The target is a SnoaL-like protein from Actinomycetes.

Target sequence: MEQNELADRYLAVWNEPDATKRRASVEELWTADGLHIVQPTEDVLKEASGLGFTVTFEAQGHEELATRIRLAYEEFVAGGGCTFKRVGTAMRLRDMVKIDWALVDADGTASAAGTGVLLLDDTGRIRRDYQFIA

Starting minibinder: MRRYHTVVVRFGRGFDPDEMADRVAAASERFPDLPFSVEVLPGDDDVESRDGPDDAEVAIRVRFDGWRPRIPDFRRLSPRQLAALRDFLQDVLR

Backbone model:
Amino acid sequence: MEQNELADRYLAVWNEPDATKRRASVEELWTADGLHIVQPTEDVLKEASGLGFTVTFEAQGHEELATRIRLAYEEFVAGGGCTFKRVGTAMRLRDMVKIDWALVDADGTASAAGTGVLLLDDTGRIRRDYQFIA
Amino acid sequence: MRRYHTVVVRFGRGFDPDEMADRVAAASERFPDLPFSVEVLPGDDDVESRDGPDDAEVAIRVRFDGWRPRIPDFRRLSPRQLAALRDFLQDVLR
């Protein structure tokens, strides 16, 4: 799958209001053991570092992924009136796809932005999803 | 439909998973009103582990659930959640 098409389909899942369609897309795009890892905000990172441990926000497998995505949809899209949009073109390096995105409100103002790095398996499904959110 | 977000805390190598489970259970009894539940994750069963399963990196899954938070930011913890997690982990690590 072409990387811009993958990026657009990936982001569409996070914007999908129909829970059944959203779940079906998760099962289509991620492997069965697919992992979504997001970096915590800086305040959480500072606390973890002060205690000498690492903290990540993780979701693994289709059930946890669907829950993660539903919560993001409910908070940011449905509740916040925002949309996840691709910024620029996606970049591909072998089995790795880099996606820049923004969370855009109705006025066109970005309230958040991030960079996702997707590691694909040999069928083109996402096995690892690393999110760096600004 | 369940409402939760999950944090994974990793302690690095050198912790015995069975000892960690005992520590988590004891800490859970000491902190009965936590805003989260805790599960010790199984060790890495990778055959390539040089130190074996007992030396695998130990992690715990912390699931913040309960009555619906107002629209949770799954990347953030409230000051109350973070303080509770800190106090719990300090007790586990003693």

The structures and binding effects described here are a computer model's plausible estimates, and none has been measured.

Round 1 introduces T6E and V8Y, and the result is expected to be a weaker binder. In the parent sequence, Val8 on the first strand makes a backbone hydrogen bond with target Thr56 and rests against Glu58, while binder Thr6 only grazes that region. The mutant cannot be placed reliably. A new negative charge near target Glu58 or the bulk of tyrosine could be responsible, but the two are not separated.

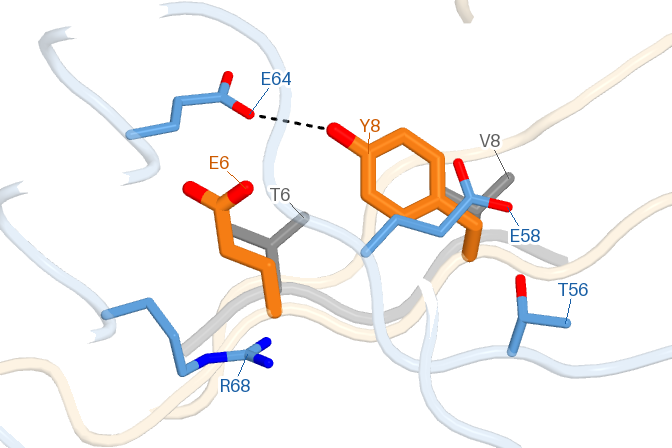
T6E and V8Y near target Thr56, Glu58, Glu64 and Arg68, with old side chains gray, new ones orange and target residues blue. Here and below, any dashes link polar atoms that lie close in one sampled model; the description keeps to bonds found in a majority of the models.

Round 2 combines R2Y with P72I, and predicted affinity holds steady. The backbone of binder Arg2 hydrogen-bonds to target Arg70, whereas tyrosine only brushes Thr67 and Arg70. Binder Pro72 scarcely reaches the target, and isoleucine makes no lasting contact. These loop contacts appear to contribute little.

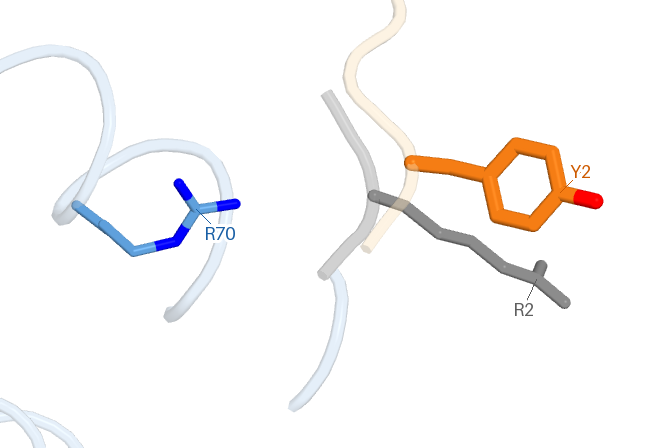
R2Y beside target Arg70.

In round 3, R61Q is computed to be neutral. Arginine and glutamine on the binder's third strand both just skim target Glu64, so there is probably no strong charge pairing to lose.

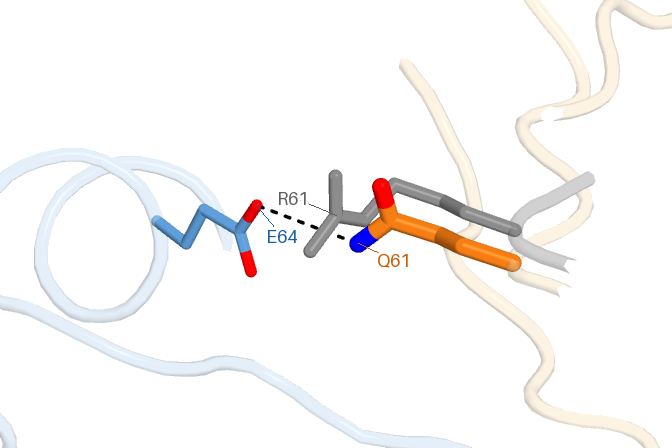
R61Q beside target Glu64.

With V9L and R76L in round 4, predicted affinity falls. Binder Val9 lies against target Phe53, and Arg76, in a loop, against target Thr41. The mutant has no dependable pose. Leucine is longer than valine and less inclined to form a strand, which may matter at position 9, though either mutation could be the cause.

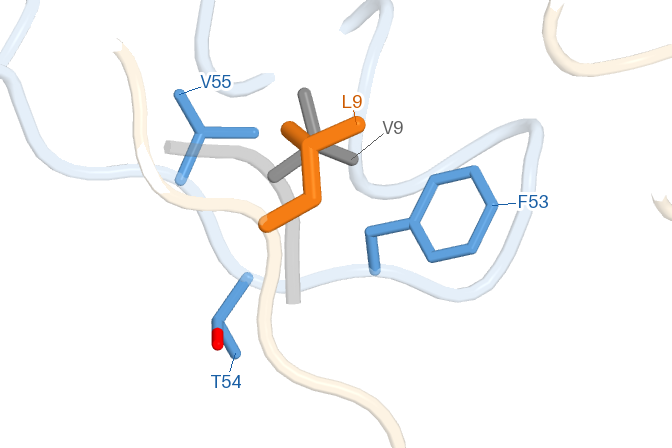
V9L near target Phe53, Thr54 and Val55.

Round 5 tries P72R and F74P, and predicted binding is about the same. Binder Phe74 touches target Val38, Arg68 and Ala72; proline keeps only Arg68, and the new Arg72 hardly reaches target Glu75. The pose also shifts: binder Val7 and Val8 lose contacts with the target strand, while binder Val58 and Ile60 form backbone hydrogen bonds with its Thr54 and Thr56. This alternative pairing may mask the cost of losing the aromatic ring.

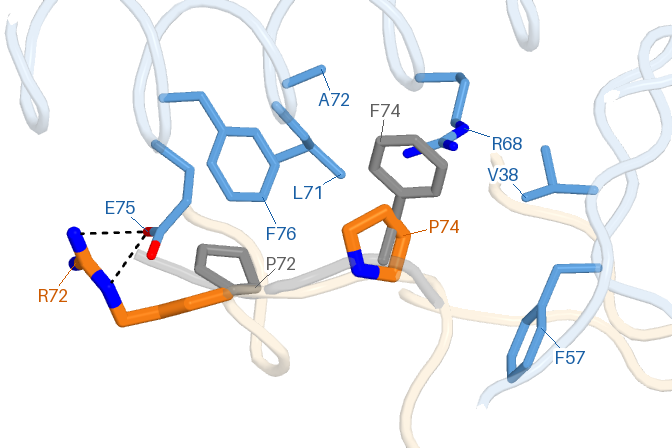
F74P and P72R near target Val38, Arg68, Leu71, Ala72 and Glu75.

V8H, in round 6, leaves predicted affinity unchanged. Histidine preserves the backbone bond to target Thr56 and adds a hydrogen bond to Glu58, while binder Val7 loses touch with target Val55. An extra hydrogen bond need not help, since polar groups give up bonds to water to make it.

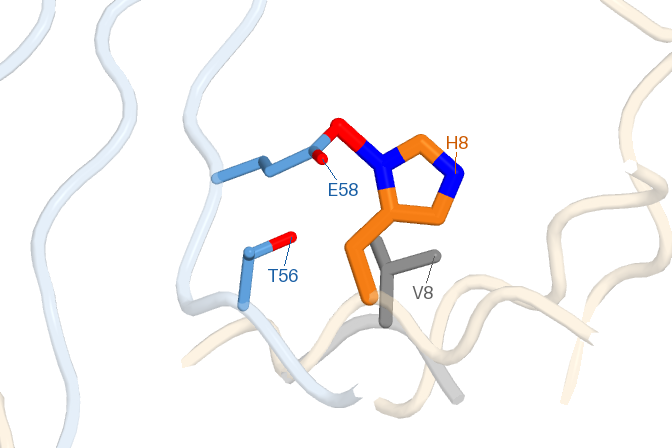
V8H with target Thr56 and Glu58.

Round 7 tests V8S, which is computed to be neutral too. Serine likewise keeps the bond to target Thr56 and adds one to Glu58. Three quite different side chains perform alike here, suggesting that position 8 contributes mainly through its backbone.

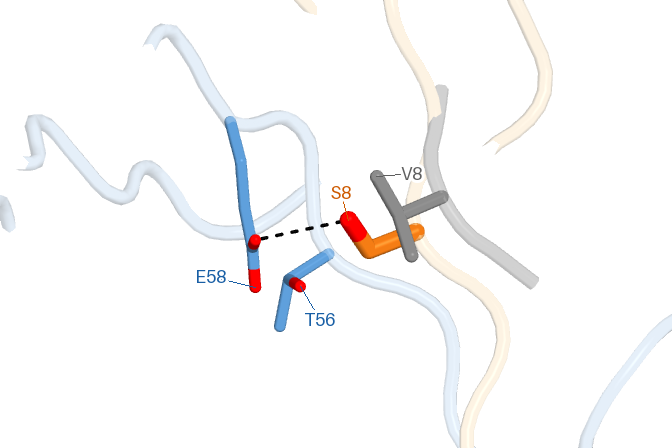
V8S with target Thr56 and Glu58.

Round 8 brings R75A, and the mutant is predicted to bind about as tightly as the parent sequence. Binder Arg75 leans on target Val38 and Ile133. Alanine sits against Pro40 and Phe57 instead and retains the backbone bond with Thr41. The long, charged side chain seems dispensable in this loop.

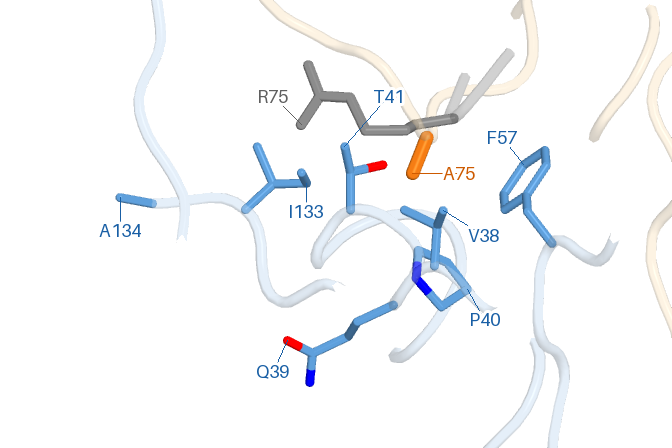
R75A among target Val38, Pro40, Thr41, Phe57 and Ile133.

In round 9, G12D is predicted to bind more tightly, and it becomes the parent sequence. Gly12, just beyond the binder's first strand, has no stable contact. Aspartate rests against target Gly52 and makes a backbone hydrogen bond with it, extending the pairing between the chains. Binder Arg10 also gains a hydrogen bond to target Thr56, and binder Phe74 reaches target Phe76. Because the bond to Gly52 uses the backbone, the benefit may come from replacing a flexible glycine more than from adding charge.

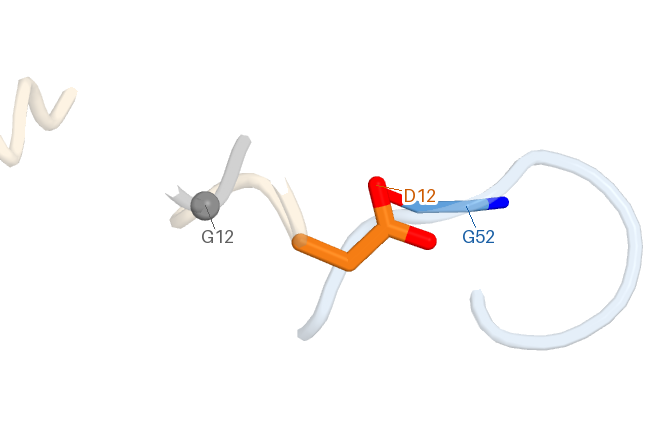
G12D beside target Gly52, with the old binder superimposed on the new pose.

R70E, in round 10, makes no appreciable difference to predicted affinity. Neither arginine nor glutamate in this binder loop holds a contact with the target, which probably explains why the charge can be reversed.

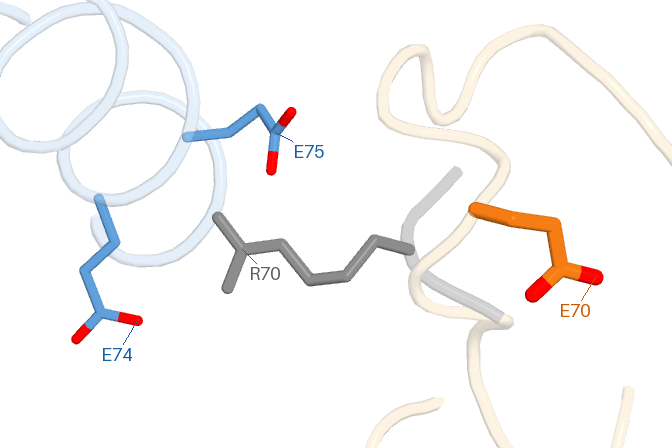
Binder mutation R70E with target Glu74 and Glu75.

Round 11 pairs L77Y with L89Q, and predicted affinity falls sharply. Binder Leu77 nestles against target Val44 and Phe57, and Leu89, on the second helix, against target Phe53. No convincing complex is found for the mutant. Both mutations bring polar groups to greasy surfaces, and tyrosine adds bulk, so either or both could disrupt the packing.

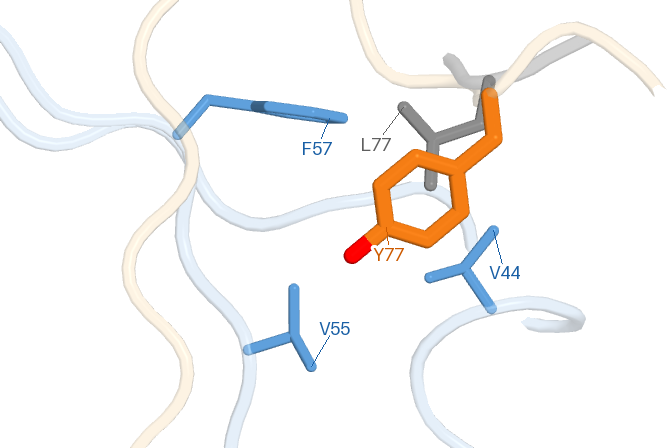
L77Y near target Val44, Val55 and Phe57.

The combination of M1G and L82F in round 12 is computed to be favorable, and both are carried forward. On the binder's second helix, Leu82 touches target Glu47, while phenylalanine spans Glu47 and Leu51. Glycine gives up most of Met1's contact with target Arg70. Binder Arg86 loses its salt bridge to Glu47, and Gln90 its contact with Leu51. Broader coverage of the target helix by the ring is a plausible source of the gain, although M1G may contribute.

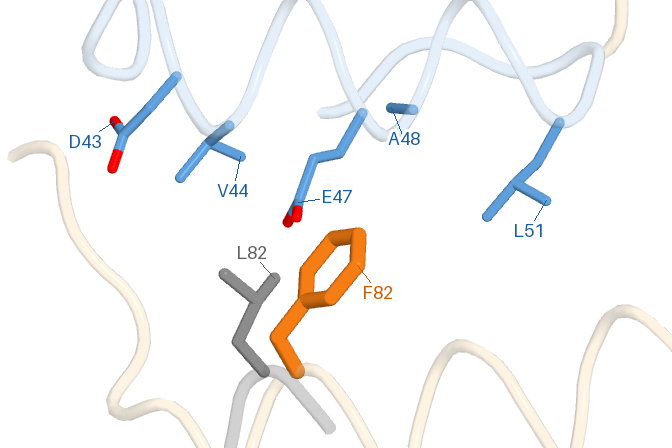
L82F near target Val44, Glu47, Ala48 and Leu51.

Round 13 makes W67Y, and expected binding stays level. Tryptophan in this binder loop lies on target Leu71, whereas tyrosine contacts Glu75 and hydrogen-bonds to it. Trading a nonpolar contact for a polar one appears to break even.

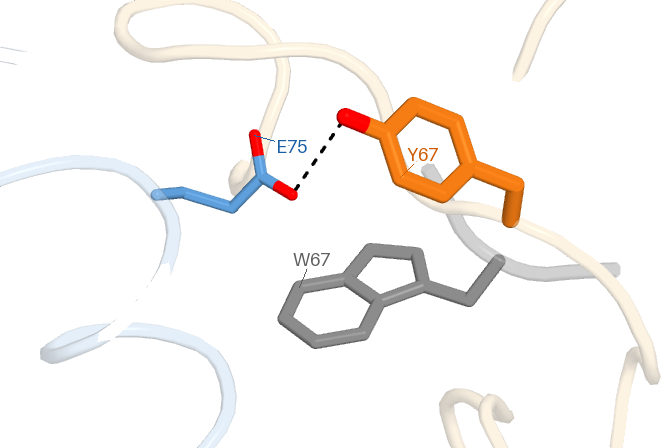
W67Y beside target Glu75, with the old binder overlaid on the new pose.

With P69N in round 14, predicted affinity again hardly moves. Binder Pro69 only grazes target Glu75 and asparagine finds no steady partner, so little is lost or gained.

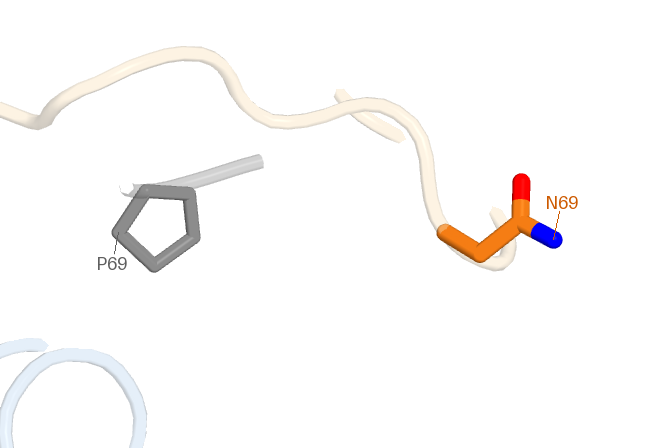
P69N, with the old binder overlaid on the new pose and no target residue near enough to draw.

Round 15 applies V7Q and V8I, and the mutant is expected to be a much weaker binder. Binder Val7 sits against target Val55 and Phe57, next to Val8's backbone bond with Thr56. The mutant no longer adopts a trustworthy pose. Since position 8 accepts histidine and serine, and isoleucine resembles valine, the likelier cause is polar glutamine facing a hydrophobic patch, though it is not tested alone.

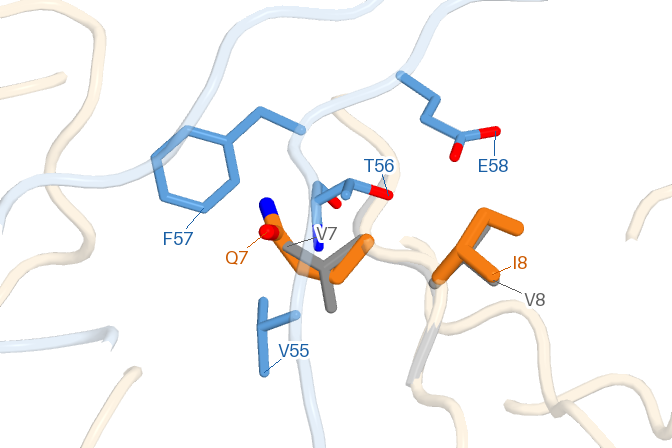
V7Q and V8I along target Val55, Thr56, Phe57 and Glu58.

In round 16, R2P and L89V raise predicted affinity, and both enter the parent sequence. Proline keeps the backbone hydrogen bond to target Arg70, and valine still meets target Phe53. Elsewhere, binder Arg61 gains a salt bridge with target Glu64. The largely unchanged contacts do not explain the gain well. Proline may stiffen the terminus and ease repulsion from Arg70, or the smaller valine may fit better.

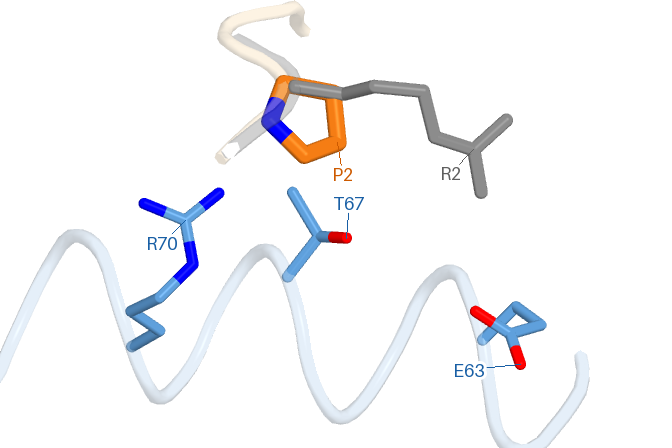
R2P near target Glu63, Thr67 and Arg70.

Round 17 couples R10A with D12E, a change computed to be unfavorable. Alanine keeps the backbone bond to target Thr54 but loses Arg10's hydrogen bond to Thr56 and salt bridge to Glu58. Binder Arg63 also loses its salt bridge to target Glu64. Glutamate at position 12 meets target Gly52 just as aspartate does, so removing the arginine is the more probable cause.

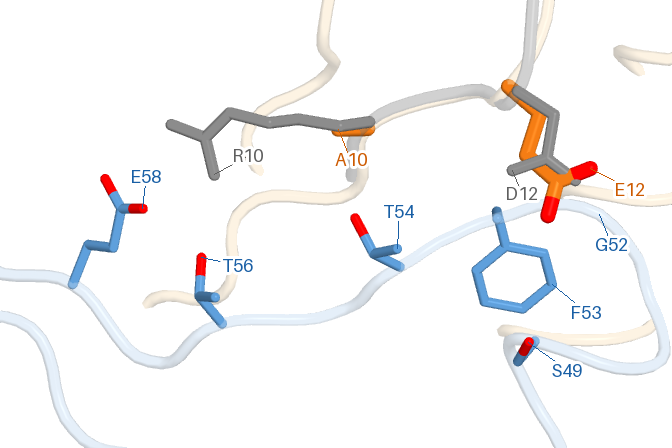
R10A and D12E along target Gly52, Phe53, Thr54, Thr56 and Glu58.

With H5L and R75P in round 18, the design is predicted to bind more tightly, and both mutations are kept. Leucine on the binder's first strand offers target Phe57 a fully nonpolar partner in place of histidine. Proline gives up Arg75's hydrogen bonds to target Thr41 and Ile133 and settles against Val38, Phe57 and Arg68, while neighboring binder Phe74 gains contacts with target Phe84 and Trp101. Alanine at position 75 is neutral in round 8, so simply removing arginine is unlikely to suffice. Proline may shape the loop to seat Phe74 more deeply, but its effect cannot be separated from that of H5L.

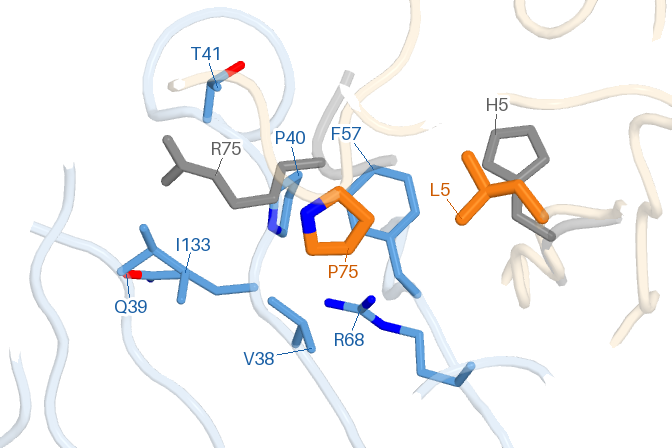
R75P and H5L near target Val38, Thr41, Phe57, Arg68 and Ile133.

The best design carries M1G, R2P, H5L, G12D, R75P, L82F and L89V. Its interface is modelled with confidence, and it is expected to be a far stronger binder than the starting design.

Final sequence: GPRYLTVVVRFDRGFDPDEMADRVAAASERFPDLPFSVEVLPGDDDVESRDGPDDAEVAIRVRFDGWRPRIPDFPRLSPRQFAALRDFVQDVLR

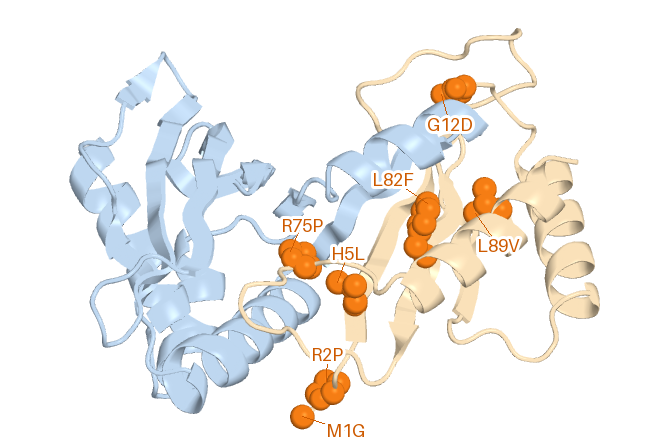
The final complex, with the target pale blue, the binder pale orange and side chains that differ from the start as orange spheres.

For this target, the predictions favor a binder strand that pairs through its backbone at positions 6, 8, 10 and 12 with target Glu58, Thr56, Thr54 and Gly52. Nonpolar side chains at binder positions 5, 7, 9 and 11 cover target Phe53, Val55 and Phe57. On the strand's other face, position 8 tolerates variety, arginine is preferred at 10 for reaching Thr56 and Glu58, and aspartate is favored over glycine at 12.

Around that strand, the favored design uses hydrophobic contacts: binder Phe74 against target Phe76, Phe84 and Trp101, Pro75 and Leu77 against Phe57, Phe82 against the target helix at Val44 and Glu47, and Val89 against Phe53. Judging from paired mutations, the changes to avoid are polar groups at binder positions 7, 77 and 89, loss of Arg10, and possibly larger side chains at 6, 8 or 9. The substitutions tried at binder positions 61, 67, 69, 70 and 72 offer no predicted gain.